# Shaping a minibinder against the Streptomyces mini-circle protein

A tryptophan flanked by proline and glycine marked this site on the mini-circle protein from Streptomyces. It sat in a loop, and a second loop and several histidine-bearing helices completed the surface offered to a 64-residue minibinder. All structures and binding effects here were model predictions, and experiments might show something different.

Target sequence: MPTMADPRMDECEELLAAWQEHRAALRRALAGLTDDQARSTPSVSTLSLASLLTHAVRGEPAWIPVIAGRGADWLQRDGQAEFEVPAAETVAGLLAEHERVGTEVAQAVRAVKDFDERVPMPKTPWGPQDEPRTVRWILLHLIGEAARHAGHADLIRESLDGANAFDLQQAAPDA

Starting binder sequence: SIDPKAMKQKDLVALFLKVKERYDNGEEDGAKYGVSPEELAEVKVLLEALGAEGNRRLFEAISY

Co-folded model of the target and the binder:
């Protein structure tokens, strides 16, 4: 019987790559914009490109202790606040933090030994306690959220100056 | 006069925990803790309103 590569390790890198690609699409949507443009809300939504990045840099690391099997207490998490861009924040600052957070989450995912083992979900006193879930589920959730917000970002950017996702990928392929 | 949507998270959590304790005590033994059936019903309505706002904010944090 030939020795096979561990399919879970191949899957882990494929899932991380998918996650990072959607995050890259979000980053590309800010390419070339000023801080004021990034804070603007040119669509029907109150979302801005800066608010999407602010939420990503605050929300993604919250999953690190959960991924590590340590659970989390999310009693103080406030989704409204996680989208609020600090007054002193800049595009450059947000992009730098987004890159750092992505590296930290990826490091936590790569340290997981068994993606099929269920880990405790955060305590939620506001409603039913969530059942334990696999790290694979957490990755799928992160991918879905990143993809959804990349879609929001594409529409916000197009509403702002007409640039679409294809144009941005050609102009800033390394974002 | 309490508007959960207007409360900062720290204050929402603090009030929720106080109201939850009052509700739990009233459910266990209202006479012992001085919780009338009328107060218990009012406390339940407030607890549910605070909890709904807390859940909405958490949903926005993890699913929006």
């Amino acid at each position: 019987m030939p020795t096979m590569a561990d399919p879970r390790m191949d899957e882990c890198e494929e899932l991380l790559a998918a996650w990072q690609e959607h995050r890259a699409a979000l980053r590309r949507a800010l390419a070339g914009l000023t801080d004021d443009q990034a804070r603007s809300t040119p669509s029907v939504s109150t979302l801005s490109l800066a608010s999407l990045l602010t939420h990503a840099v605050r929300g993604e690391p919250a999953w690190i202790p959960v991924i590590a099997g340590r659970g989390a207490d999310w009693l103080q998490r406030d989704g409204q606040a996680e989208f609020e861009v600090p007054a002193a924040e800049t595009v450059a600052g947000l992009l730098a933090e987004h890159e750092r957070v992505g590296t930290e989450v990826a490091q936590a995912v790569r340290a997981v030994k068994d993606f099929d083992e269920r880990v405790p979900m955060p305590k939620t006193p506001w409603g039913p306690q969530d059942e334990p879930r696999t790290v694979r589920w957490i990755l799928l959730h992160l991918i879905g959220e990143a993809a959804r917000h990349a879609g929001h970002a594409d529409l916000i950017r197009e509403s702002l100056d007409g640039a679409n996702a294809f144009d941005l990928q050609q102009a800033a392929p390394d974002a | 006069s309490i508007d959960p949507k207007a409360m900062k998270q720290k204050d929402l959590v603090a009030l929720f925990l106080k109201v939850k304790e009052r509700y739990d005590n009233g459910e266990e033994d209202g006479a012992k803790y001085g919780v009338s059936p009328e107060e218990l019903a009012e406390v339940k309505v407030l607890l549910e309103a605070l909890g709904a706002e807390g859940n909405r904010r958490l949903f926005e944090a993890i699913s929006y």

The binder's first helix lay against that tryptophan, the target's Trp126, and the target loop from Trp74 to Gln80. Its second helix followed the same loop and carried the binder's tail toward the target's Arg148. Each step mutated the running best, which at first was the starting design.

## The loops around Gln80 and Trp126

Step 1 changed arginine 56 to tyrosine, where the binder's second helix only grazed the target's Gln80. Predicted affinity fell sharply, and the mutation was dropped. The variant had no reliable docked position, a result that so faint an original contact did not explain.

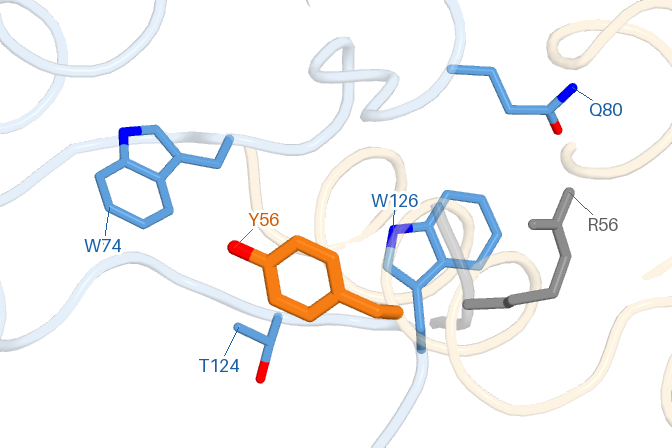
Arginine 56 to tyrosine, overlaid on the earlier pose near Gln80 and Trp126, with the old side chain gray, the new one orange and target residues blue. Only one of the repeated predictions is pictured each time, with dashes for its possible hydrogen bonds; the discussion ignores those that don't recur across predictions.

Step 2 changed glutamate 53 to isoleucine, at a second-helix position with no consistent target partner. The modelled variant appeared a much weaker binder and was discarded. It could not be placed with confidence, and the contacts offered no reason.

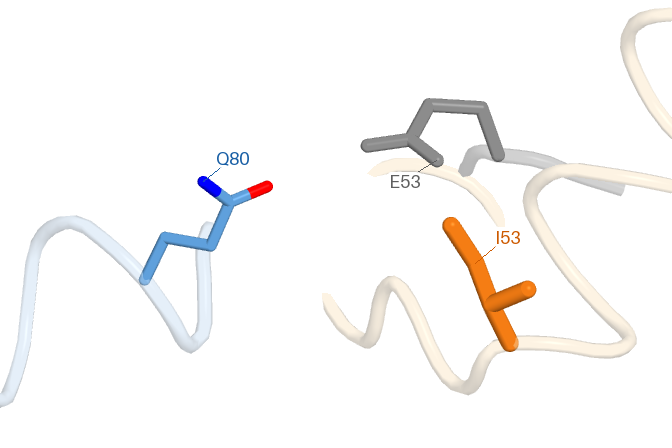
Glutamate 53 to isoleucine, overlaid on the earlier pose beside the target's Gln80.

Step 3 changed leucine 12 to serine, replacing a first-helix side chain that rested on the target's Trp126. Computed affinity stood far below that of the running best, so leucine stayed. No dependable complex emerged. Serine is small, polar and less favorable in helices, and may have undermined the binder's own packing as well as this contact.

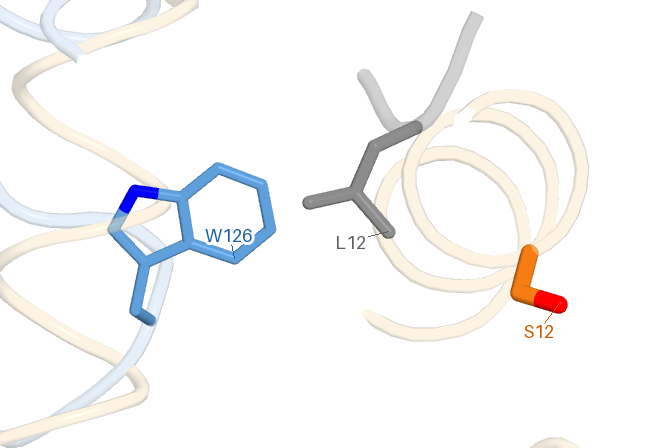
Leucine 12 to serine, overlaid on the earlier pose beside the target's Trp126.

Step 4 combined arginine 56 to isoleucine with glutamate 60 to isoleucine. Arg56 had brushed the target's Gln80, while Glu60 lay on Gly79 and hydrogen-bonded to the Gln80 backbone. The predicted consequence was a large loss, and both were rejected. The binding geometry became uncertain. Isoleucine could not have supplied Glu60's hydrogen bond, but the two effects were inseparable.

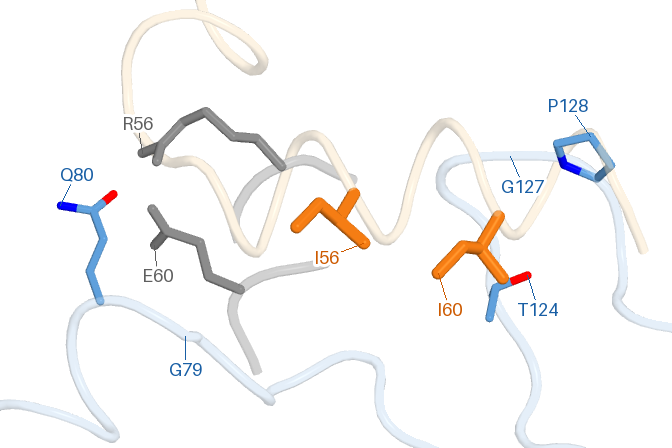
Arginine 56 and glutamate 60 to isoleucine, overlaid on the earlier pose near the target's Gly79 and Gln80.

Step 5 changed glutamine 9 to arginine. This first-helix glutamine had hydrogen-bonded to the backbone of the target's Leu75 and Arg77 and leaned on Gln76 and Asp78. Predicted affinity dropped steeply, and glutamine was retained. With no trustworthy pose to inspect, one could only infer that the long, charged arginine fitted poorly against this loop.

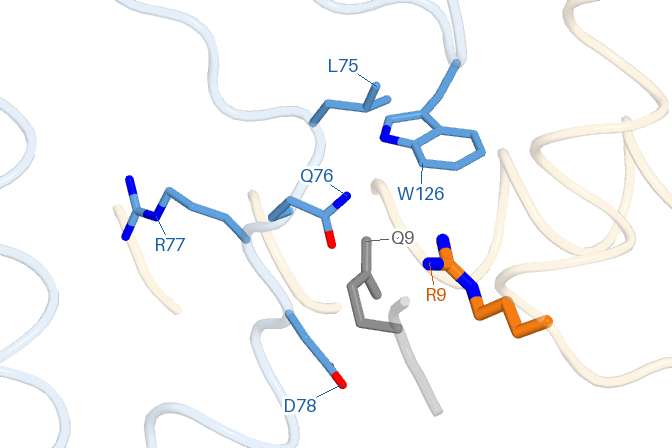
Glutamine 9 to arginine, overlaid on the earlier pose along the target's Leu75 to Asp78.

## The faces of the two helices

Step 6 changed phenylalanine 16 to tyrosine, glutamate 53 to glutamine and isoleucine 62 to tyrosine. Phe16 had covered the target's Pro125 and Trp126, and Glu53 had no regular partner. Ile62 touched the target's Trp74 and bonded through its backbone to His141. In the model this variant seemed a far weaker binder, and it was set aside. Its placement was unresolved, and no single mutation could be blamed.

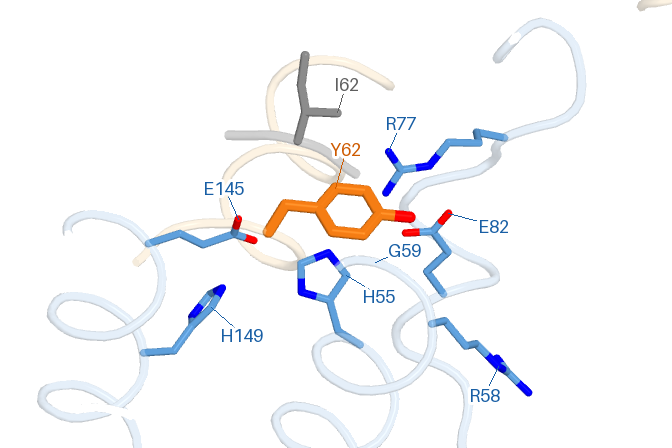
Isoleucine 62 to tyrosine, overlaid on the earlier pose near the target's His55, Arg77 and Glu145.

Step 7 changed phenylalanine 16 to tyrosine, glycine 54 to leucine and glutamate 60 to tyrosine. Phe16 lay on the target's Pro125 and Trp126, Gly54 scarcely reached Trp126, and Glu60 met Gly79 and the Gln80 backbone. Computed affinity stood above that of the running best, and all three were carried forward.

Tyr16 kept its packing and added a hydrogen bond to the target's Pro125 backbone. Leu54 settled on Trp126, and Tyr60 lay across Gly79 and Gln80. The binder's Leu12 and Leu58 lost their packing against the target. Leucine offers an indole ring more nonpolar surface than glycine does and also favors a helix, a plausible contribution, although the credit belonged to the set.

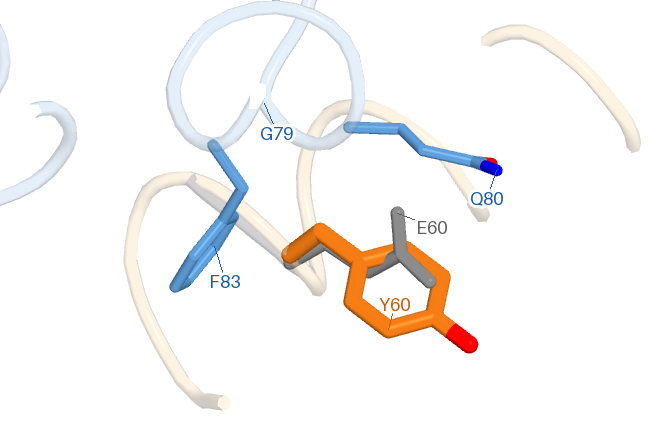
Glutamate 60 to tyrosine, with the target's Gly79, Gln80 and Phe83.

Step 8 paired glutamate 53 to glutamine with leucine 58 to tryptophan. Glu53 still lacked a partner, and Leu58 now only skimmed the target's Trp74, Thr124, Trp126 and Gly127. The predicted effect on binding was a gain, and this variant became the running best. Gln53 hydrogen-bonded to the target's Gln80, while Trp58 packed against Trp74, Pro122 and Thr124. The broad indole probably bridged the two loops better than leucine, but its share could not be separated from that of the new amide.

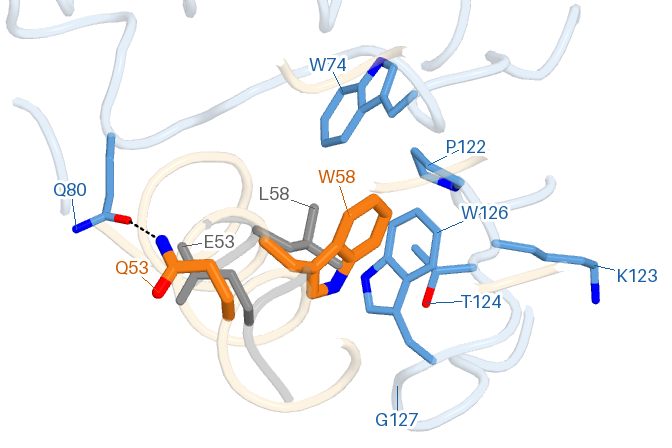
Leucine 58 to tryptophan and glutamate 53 to glutamine, with the target's Trp74, Gln80, Pro122 and Thr124.

Step 9 changed leucine 54 to asparagine. The leucine had packed on the target's Trp126, with a backbone hydrogen bond to the same residue. Predicted affinity went down markedly, and leucine remained. No credible pose was found. A polar amide was probably a poor cover for the tryptophan ring.

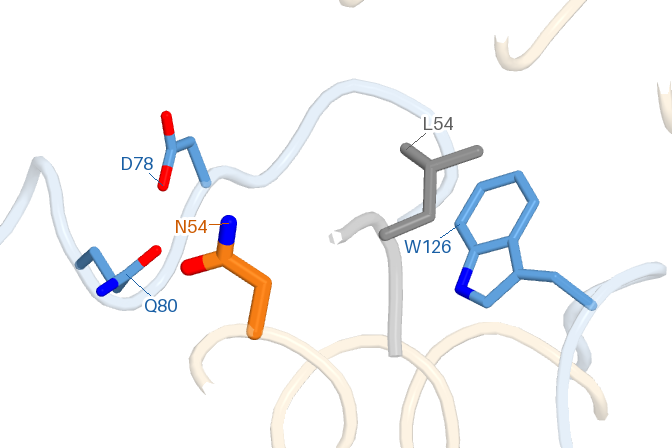
Leucine 54 to asparagine, overlaid on the earlier pose near the target's Asp78, Gln80 and Trp126.

Step 10 changed glutamine 53 to serine, arginine 56 to asparagine and arginine 57 to isoleucine. All three had touched the target's Gln80, and Arg57 also made a salt bridge to Asp78 and a backbone hydrogen bond to Gly79. The modelled variant looked much weaker and was not kept. Its docking was indeterminate. Removing the charge pair was a likely cost, though it was never tested alone.

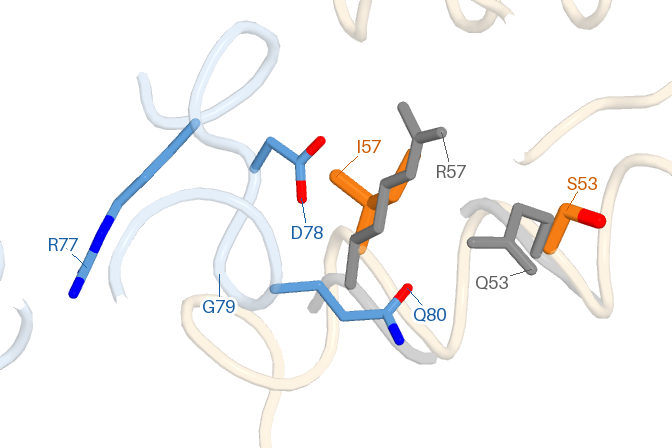
Arginine 57 to isoleucine and glutamine 53 to serine, overlaid on the earlier pose along the target's Arg77 to Gln80.

## The Trp63 pocket and the neighboring loop

Step 11 changed isoleucine 62 to tyrosine by itself. Near the end of the second helix, Ile62 had packed on the target's Trp63 and Trp74 and bonded through its backbone to His141. Predicted affinity rose above that of the running best, and the tyrosine was adopted.

Tyr62 preserved those contacts, reached the target's Pro122 and hydrogen-bonded to Asp130. A ring tipped with a hydroxyl seemed well suited to an aromatic pocket with an acidic edge. This mutation, like those at binder positions 16 and 53, had been part of the rejected step 6, so its value apparently depended on the surrounding sequence.

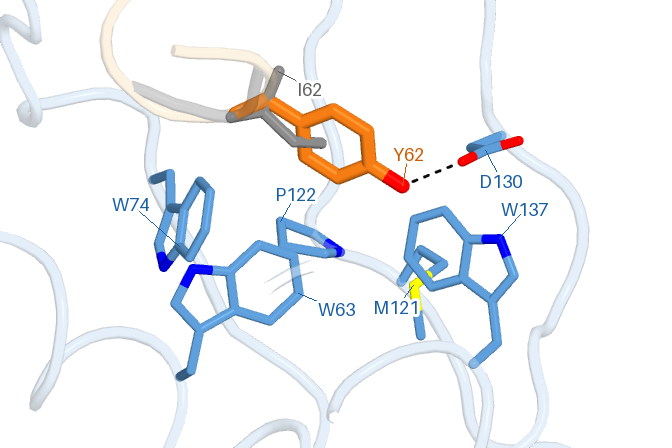
Isoleucine 62 to tyrosine, with the target's Trp63, Trp74, Pro122 and Asp130.

Step 12 combined glutamine 9 to methionine with tyrosine 62 to phenylalanine. Gln9 had hydrogen-bonded to the target's Leu75 and Arg77 backbone, and Tyr62 to Asp130. The model showed essentially no difference in binding, and the running best stood. Those hydrogen bonds disappeared, but Met9 stayed against the loop and reached the target's Trp126, while Phe62 kept Trp63 and Trp74 and added packing on Trp137 and His141. Nonpolar contact may have offset the lost bonds.

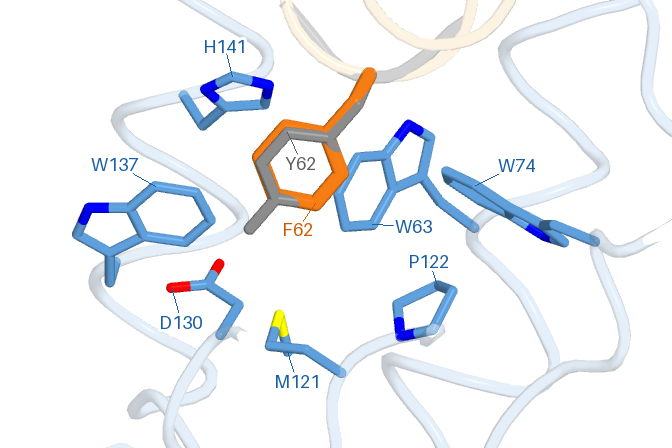
Tyrosine 62 to phenylalanine, with the target's Trp63, Trp74, Trp137 and His141.

Step 13 changed lysine 10 to threonine, where the first helix just brushed the target's Gln76. Predicted affinity stayed about the same, and lysine was kept. Threonine touched Gln76 equally lightly, suggesting a peripheral position.

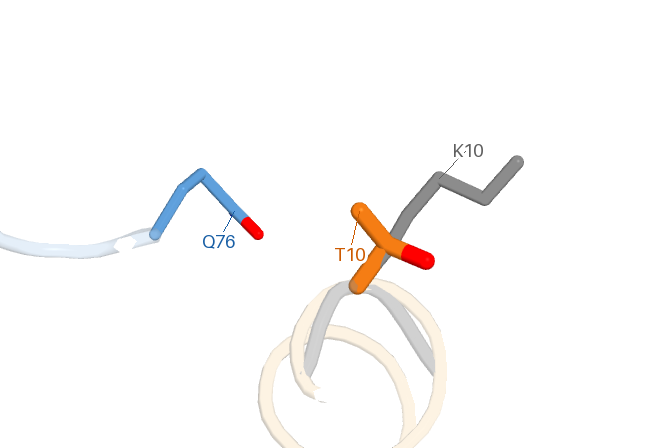
Lysine 10 to threonine, beside the target's Gln76.

## The first helix and the tail

Step 14 changed valine 13 to arginine and tyrosine 64 to asparagine. Val13 had nestled against the target's Leu75 and Trp126, and the terminal Tyr64 against Phe83, Arg148, His149 and His152. The modelled variant appeared far weaker and was abandoned. It had no convincing pose. Either a charge in a nonpolar patch or the loss of the terminal ring could have been responsible.

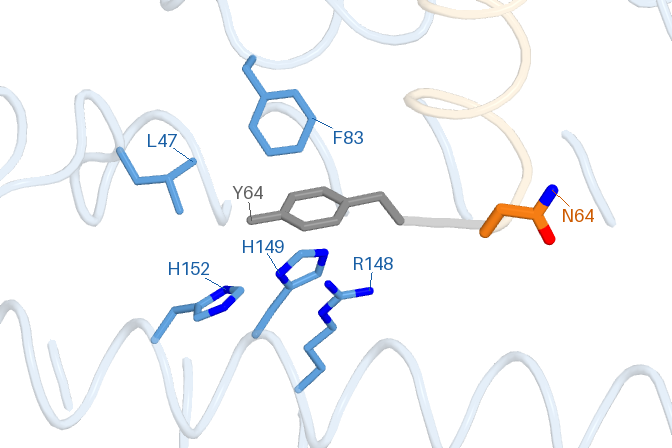
Tyrosine 64 to asparagine, overlaid on the earlier pose near the target's Phe83, Arg148, His149 and His152.

Step 15 changed glutamine 9 to tyrosine, at the position that bonded to the target's Leu75 and Arg77 backbone and lay along Gln76 to Asp78. Computed affinity stood far below that of the running best, so glutamine stayed. Tyr9 reproduced the local contacts, but the binder's Gln53 and Arg56 let go of the target's Gln80, and Arg57 traded its bond to Gly79 for one to Gln80. The rigid ring may have shifted the binder in a way that the slimmer glutamine and methionine did not.

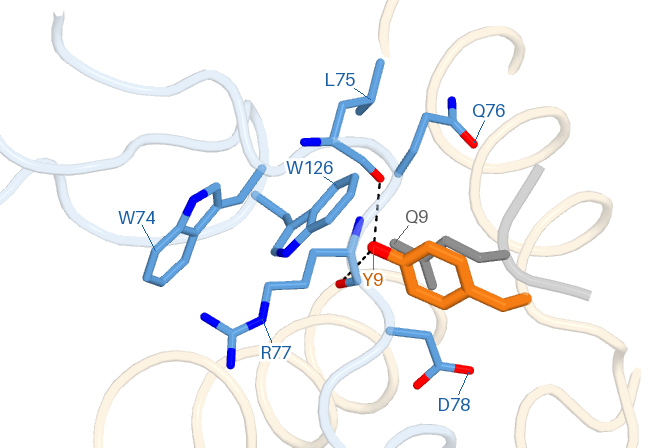
Glutamine 9 to tyrosine, with the target's Leu75 to Asp78 and Trp126.

Step 16 changed leucine 17 to tyrosine, glutamine 53 to isoleucine and tyrosine 64 to phenylalanine. Leu17 had grazed the target's Pro125, Gln53 had bonded to Gln80, and Tyr64 had lain among Phe83, Arg148, His149 and His152. The predicted result was a large loss, and none was retained. Tyr17 reached Trp126 and Phe64 kept the tail's packing, whereas Ile53 had no lasting partner. Step 2 made that isoleucine a suspect, without isolating its effect here.

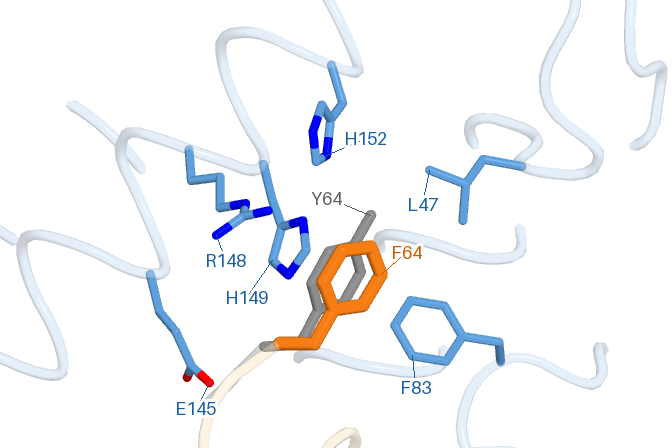
Tyrosine 64 to phenylalanine, with the target's Phe83, Arg148, His149 and His152.

Step 17 paired leucine 54 to isoleucine with tyrosine 62 to asparagine. Leu54 had covered the target's Trp126, and Tyr62 had spanned Trp63, Trp74, Pro122 and Asp130. Predicted affinity fell a long way, and both were discarded. Ile54 touched Pro125 and Trp126. Asn62 kept Trp74 and bonded to Arg77 but lost Trp63, Pro122 and Asp130, and the binder's Val13 and Tyr16 came off Trp126. An underfilled pocket, a branched side chain displacing the loop, or both might have explained it.

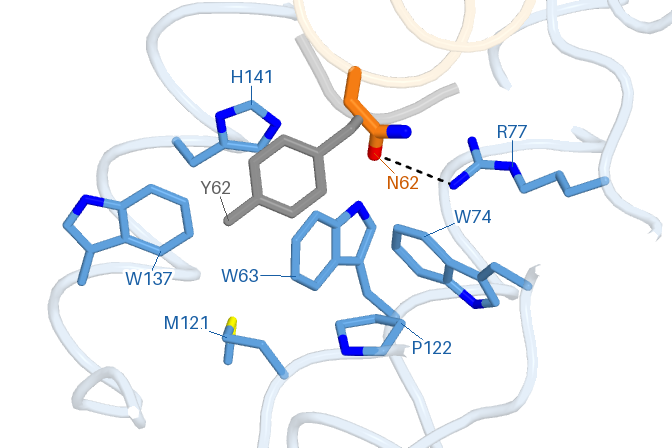
Tyrosine 62 to asparagine, with the target's Trp63, Trp74, Arg77 and Pro122.

Step 18 changed alanine 61 to tryptophan and serine 63 to leucine. Ala61 had sat against the target's Arg77, with a backbone hydrogen bond to it, and Ser63 had only skirted His141 and Arg148. In the model the variant seemed a much weaker binder, and it was rejected. Trp61 packed on the target's His55, His141 and Glu145 instead of Arg77, and Leu63 made little contact. The binder's Gln53, Arg56 and Arg57 lost contacts with Gln80, suggesting that the added bulk pushed the helix out of place.

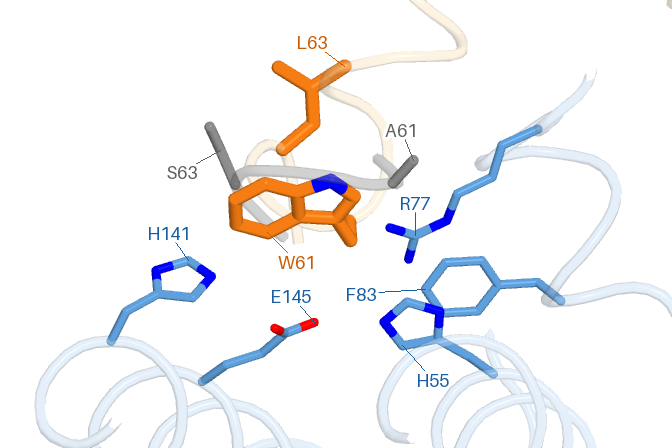
Alanine 61 to tryptophan and serine 63 to leucine near the target's His55, Arg77, His141 and Glu145, with the old binder overlaid on the new pose.

## The interface as a whole

The best design was the one from step 11, carrying Tyr16, Gln53, Leu54, Trp58, Tyr60 and Tyr62. Its interface was modelled with confidence, and it was predicted to bind far better than the starting design.

Final binder sequence: SIDPKAMKQKDLVALYLKVKERYDNGEEDGAKYGVSPEELAEVKVLLEALGAQLNRRWFYAYSY

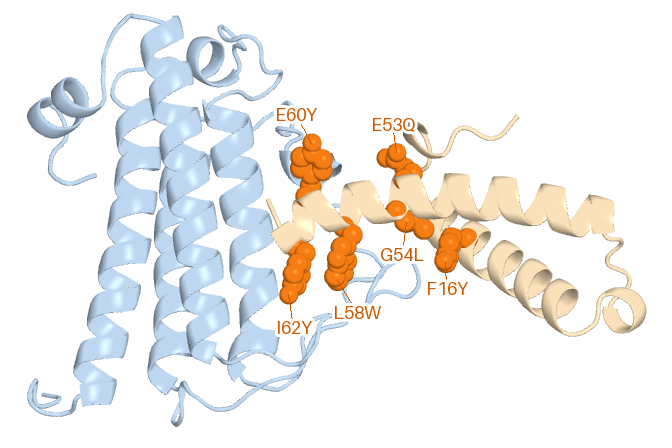
The final complex, with the target pale blue, the binder pale orange and the side chains that differ from the start as orange spheres.

The predictions favored nonpolar cover for the target's Trp126, supplied by the binder's Val13, Tyr16 and Leu54. They also favored aromatic rings along the second helix and tail: Trp58 between the target's two loops, Tyr60 over Gly79 and Gln80, Tyr62 or perhaps phenylalanine beside Trp63 and Trp74, and Tyr64 near Phe83 and His149. Along the target's Leu75 to Gln80 loop, they favored a slim, neutral side chain at binder position 9, polar Gln53 and Arg56 beside Gln80, Arg57 opposite Asp78, and a small residue at 61.

The clearest things to avoid, each predicted to be costly alone, were arginine or tyrosine at binder position 9, serine at 12, isoleucine at 53, asparagine at 54 and tyrosine at 56. Combinations that put small polar residues at 62 or 64, or bulk at 61, also fared poorly. Larger side chains appeared to help only when they filled available space and left the hold on the two loops intact.